# Mutational analysis of a minibinder designed against a bacterial flavin reductase

Target, a bacterial flavin reductase: MTRTNRTLVIYAHPYTGSFNHAVLEATTTALDKANRPYDVIDLYADGFDPRYTVEELALFSDGGTLDPLVTRYQELIKGAARLIVITPIWWNDLPGMLKGFFDKVMKQKWAYDPTPSGVKGRLTHIEQMLVLTTSTSPTWYMRYLAGNAMGSVFLGATAKQLGIQRRRWINFGQVGKDGEAGDRRRADHLQKVGHLVAA

Starting design, an 80-residue minibinder: DELLDLDYDEETEKLDKFITKAFKAARKVVKKGKKNGDDEIIEKAKKAFKKILKKSVKDKVDEEEIDQGAKYWEKELEQL

The site comprised a helical surface of the target bearing W140, R143, Y144 and L145, and a neighboring strand running from R166 to N171. In the starting model, the binder's short N-terminal strand lay along the target strand, with acidic side chains facing R166, R168 and K192, while its first and third helices covered the hydrophobic residues. Throughout, residues numbered up to 80 belong to the binder and higher numbers to the target.

All structures and outcomes described here are computational predictions, and none was tested by experiment. Each variant was compared with the template, meaning the best design up to that point.

## 1. L6V+D7E+A70L

In the binder's strand, L6 grazed target R168 and D7 formed a salt bridge with R166. A70, in helix 3, had no persistent target contact. The variant was superior by the score and became the template.

E7 kept the salt bridge and also packed against R166, while V6 and L70 behaved like their predecessors. Elsewhere, F23 gained contact with Y144, W73 lost it, and the D1–R185 salt bridge disappeared. Glutamate's reach and valine's preference for strands may have helped, but no mutation could be credited individually.

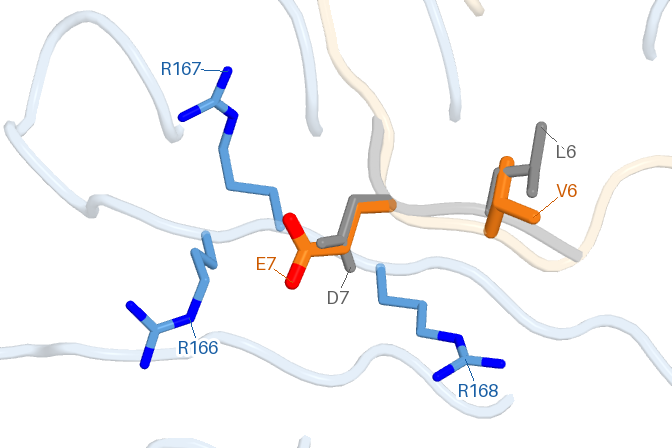
D7E and L6V near target R166, R167 and R168, with old side chains in gray, new ones in orange and target residues in blue. The close-ups each come from a single predicted structure, whose polar contacts are dashed; some don't hold up in repeat predictions, and the text doesn't count them.

## 2. D16E

D16, in helix 1, packed against target R143 and Y144, formed a salt bridge with R143, and hydrogen-bonded to Y144 and N148. Its replacement was far inferior by the score.

No binding mode could be predicted reliably. Since the charge was unchanged, the extra methylene probably carried the carboxylate beyond the point where it could satisfy all three partners.

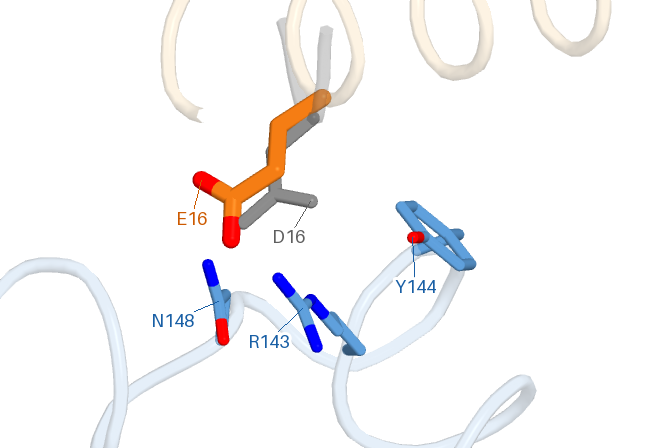
D16E, superimposed on the template's pose, with target R143, Y144 and N148.

## 3. E64D

E64, in helix 3, had no lasting contact with the target. By the score, shortening it left the design about level with the template, which was retained.

D64 also lacked a stable partner, suggesting that side-chain length mattered little here.

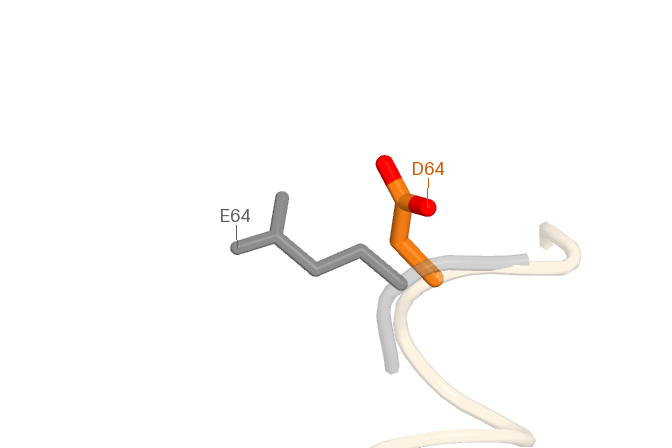
E64D, with the template superimposed on the variant's pose and no target residue close enough to be drawn.

## 4. D5E

D5, in the binder's strand, formed salt bridges with both R168 and K192 of the target. The variant proved inferior by the score and was dropped.

E5 packed against R168 and kept that salt bridge, but no longer paired with K192. The binder shifted, and D1 lost its hydrogen bonds to T139 and G173. The shorter aspartate appeared better sized to serve both basic residues.

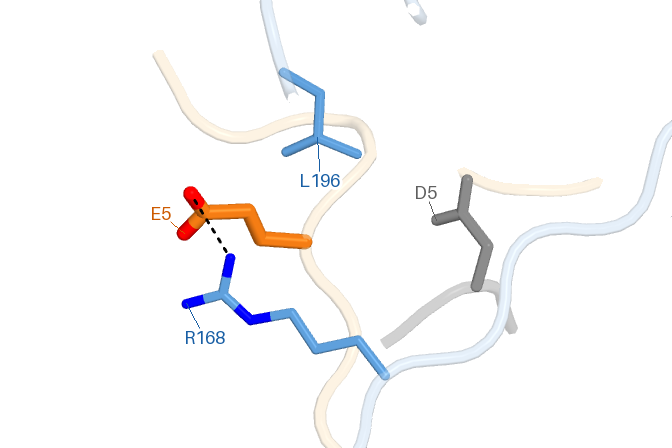
D5E near target R168 and L196, with the template superimposed on the variant's pose.

## 5. E64T

This mutation removed the charge of E64, which still had no regular target partner. The result was comparable to the template by the score and was not carried forward.

T64 made no stable contact either, and D1 lost a hydrogen bond to the G173 backbone. In this template, position 64 seemed to require neither length nor charge.

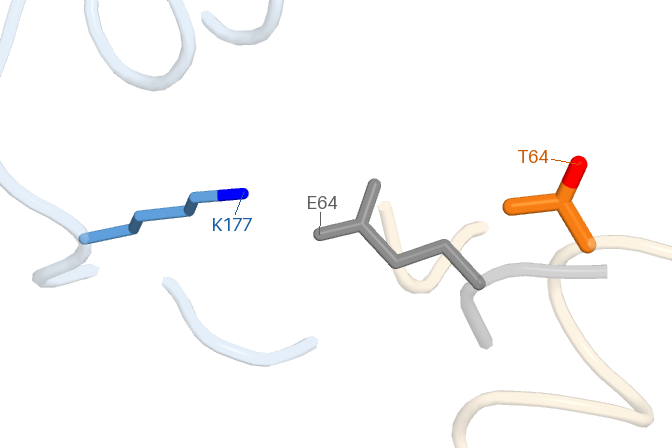
E64T and target K177.

## 6. D16E+F23Y+Y72M

D16 held its polar network with target R143, Y144 and N148. F23, in helix 1, packed against W140, Y144 and L145, and Y72, in helix 3, against P138 and Y141. By the score, the combination was greatly inferior, and the template stood.

The binder again had no dependable placement. D16E alone had produced the same result, so this variant revealed little about the other two mutations.

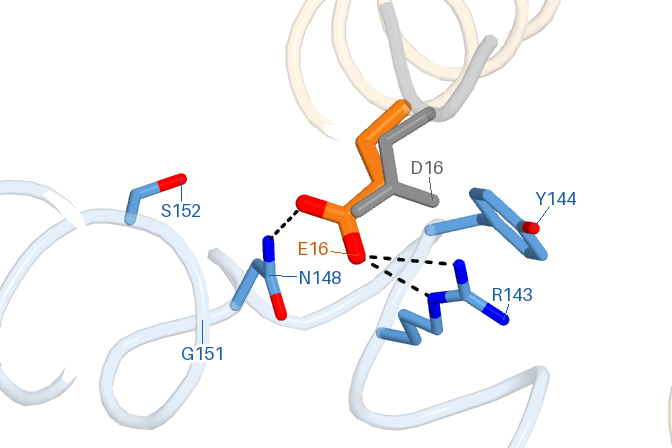
D16E of the triple variant, with target R143, Y144, N148, G151 and S152.

## 7. I66Y

I66, in helix 3, did not consistently touch the target. The tyrosine variant was superior by the score and was adopted as the template.

Y66 had no persistent target contact either, but the N-terminal segment rearranged. L4 packed against T139 and formed a backbone hydrogen bond with N171, and D5 packed against I170, while D1 released T139 and G173. The benefit was possibly indirect, as the contacts at position 66 did not explain it.

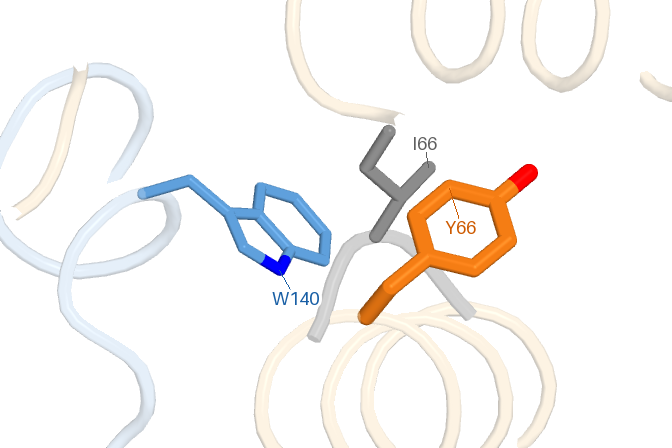
I66Y and target W140.

## 8. L4N

L4, in the loop preceding the binder's strand, now rested on target T139 and paired with N171 through the backbone. Asparagine was superior by the score, and this variant replaced the template.

N4 preserved the backbone pairing and hydrogen-bonded to T139, whose hydroxyl plausibly suited an amide better than a hydrocarbon. Farther away, V61 gained packing on W140, E65 a salt bridge with R185, and Q68 a hydrogen bond to the T136 backbone. E65 gave up its contacts with P138 and T139.

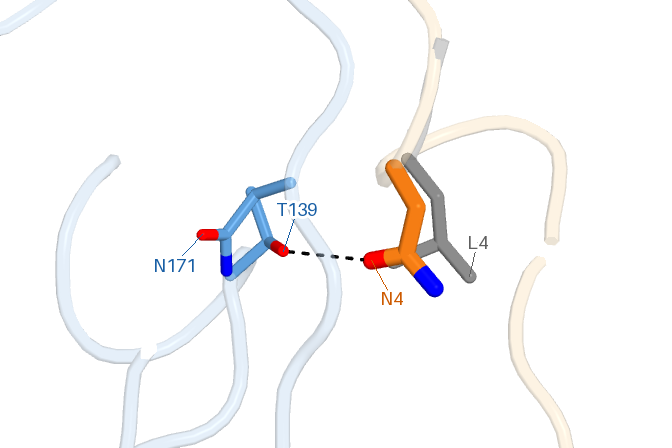
L4N with target T139 and N171.

## 9. Y72L

Y72 lay against target S137, P138 and Y141. The score placed the leucine variant roughly on a par with the template, so tyrosine was kept.

L72 retained only the packing on Y141. The ring's wider coverage of the target loop therefore appeared dispensable.

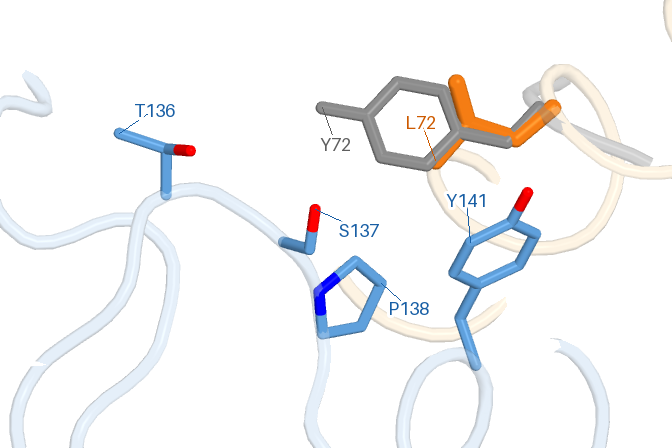
Y72L with target T136, S137, P138 and Y141.

## 10. R27W+G69F+E76L

All three original residues touched the target only lightly: R27, in helix 1, at L145; G69, in helix 3, at P138, W140 and Y141; and E76, in the same helix, at Y141. The variant was markedly inferior by the score and was discarded.

F69 packed against W140 and Y144, W27 found no stable partner, and L76 merely brushed L145. L3 and Y72 gained contact with W140, but L53 lost W140, and V57 lost both W140 and Y144. A ring in place of glycine may have crowded out helix 2, although G69F was not examined alone.

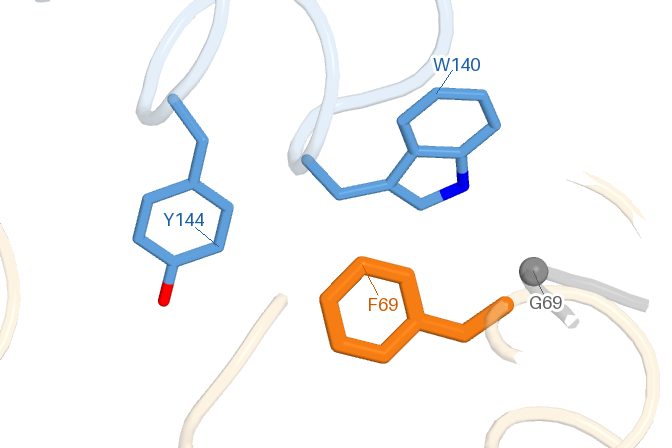
G69F with target W140 and Y144, the template being superimposed on the variant's pose.

## 11. F23Y

In the current template, F23 packed against target Y144 and L145. Adding a hydroxyl gave a design superior by the score, which became the new template.

Y23 packed against L145 only, while T20 gained a hydrogen bond to the Y144 backbone and Y66 came to rest on W140. The hydroxyl had no identified target partner, so the gain may have reflected better seating of the helices. In hindsight, F23Y was unlikely to have caused the loss in variant 6.

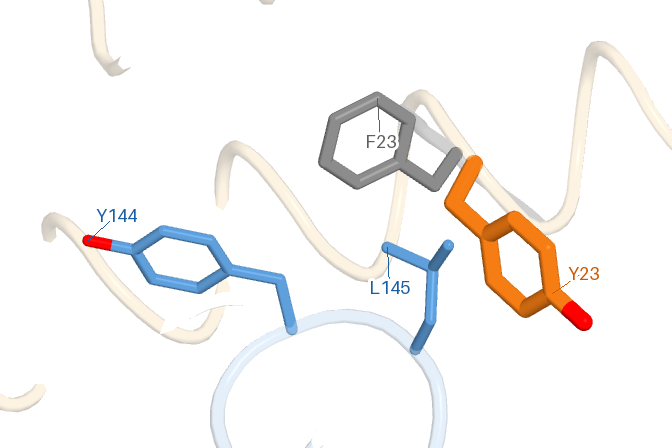
F23Y with target Y144 and L145.

## 12. Y23M+L53I+Q68K

Y23 covered target L145, and L53, in helix 2, packed against W140. Q68, in helix 3, lay against P138 and Q174 and hydrogen-bonded to Q174 and the T136 backbone. Together, the mutations were far inferior by the score and were rejected.

None of the new residues held a target contact, and the binder moved. L3 lost its hydrogen bond to R143, and N4 its bonds to T139 and N171. New salt bridges from D5 to K160 and R167, and packing of V6 on L155, evidently did not compensate. The loss could not be assigned to one mutation.

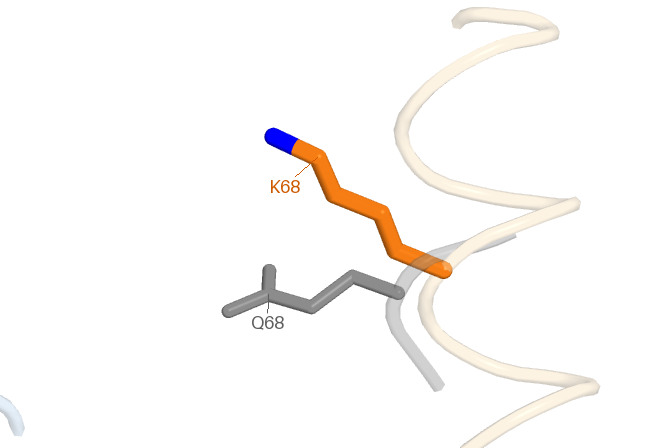
Q68K, with the template superimposed on the variant's pose and no target residue within drawing range.

## 13. Q68F

Here Q68 was changed alone, removing the amide that bonded to target T136 and Q174. By the score, the variant was inferior, and glutamine stayed.

F68 still packed against P138 and Q174 but could form neither hydrogen bond, and Y66 lost contact with W140. These target loops seemed to reward polar pairing beyond simple surface coverage.

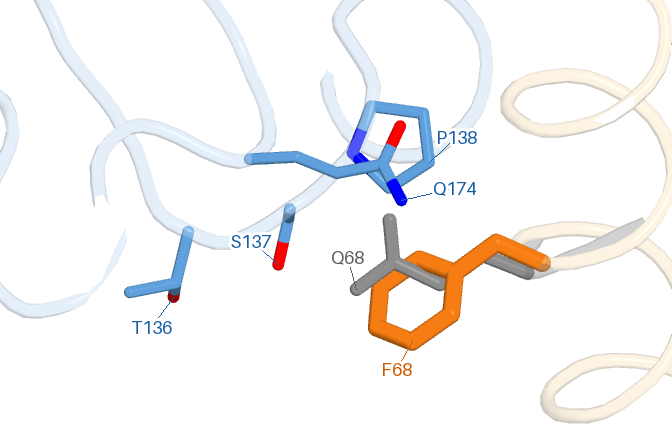
Q68F with target T136, S137, P138 and Q174.

## 14. Y23R

The ring of Y23, which rested on target L145, was exchanged for a flexible, charged side chain. The outcome was strongly inferior by the score, leaving the template unchanged.

R23 still packed against L145 and even hydrogen-bonded to its backbone. However, T20 lost its bond to Y144, and E64 lost the packing on K177 that it had acquired by this stage. A rigid, neutral ring probably seated helix 1 better on this hydrophobic patch.

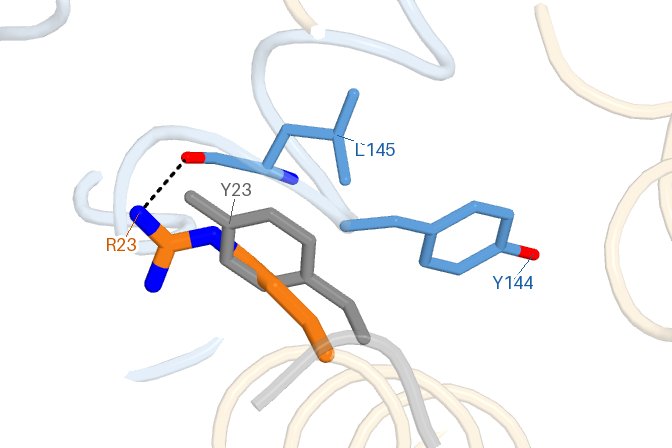
Y23R with target Y144 and L145.

## 15. V57L

V57, in helix 2, packed against both W140 and Y144 of the target. Leucine, one carbon larger, was far inferior by the score and was not retained.

L57 touched only Y144. V61 and Y66 also lost W140, and F49 lost L145, whereas L3 gained contacts with W140 and R143, and V6 with R143. The longer side chain probably disrupted a close fit around W140.

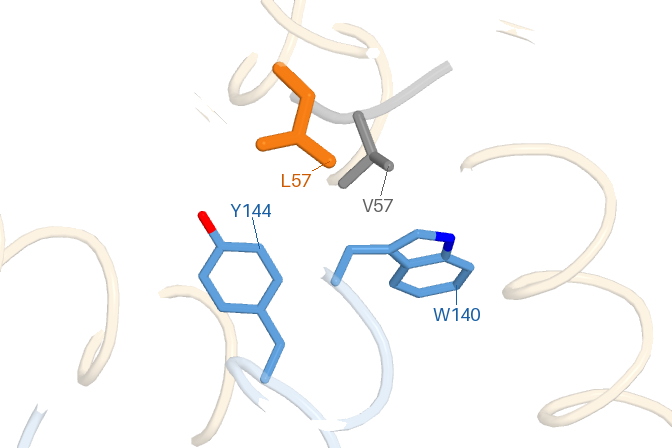
V57L with target W140 and Y144.

## Final design and requirements of the site

The best design was variant 11, which carried L4N+L6V+D7E+F23Y+I66Y+A70L. It was far superior to the starting design by the score, and its interface was predicted with confidence.

Final sequence: DELNDVEYDEETEKLDKFITKAYKAARKVVKKGKKNGDDEIIEKAKKAFKKILKKSVKDKVDEEEYDQGLKYWEKELEQL

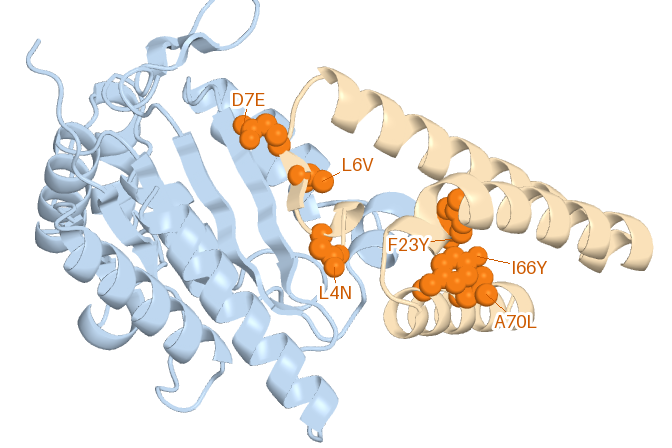
The whole final complex, with the target in pale blue, the binder in pale orange and side chains that differ from the start as orange spheres.

The predictions favored a binder that paired with the target strand, using backbone hydrogen bonds from N4, V6 and Y8 to N171, W169 and R167, with Y8 also covering G151, L155 and G156. Short acidic side chains were preferred at position 5, facing R168 and K192, and especially at position 16, facing R143 and N148. Amides suited position 4, beside T139, and position 68, beside T136 and Q174.

The target's hydrophobic patch was best served, in the models, by closely fitted side chains. L53, V57, V61 and Y66 surrounded W140, I19 and V57 met Y144, and Y23, F49 and W73 covered L145. Position 57 favored compact valine, and position 23 an aromatic ring, preferably tyrosine. Positions 64 and 72 tolerated the single mutations examined.

The predictions argued against lengthening either key aspartate, enlarging V57, placing arginine at position 23 or removing the amide at position 68, and more tentatively against adding bulk at G69. Even one extra carbon was poorly tolerated at D5, D16 and V57, each of which met several target residues at once.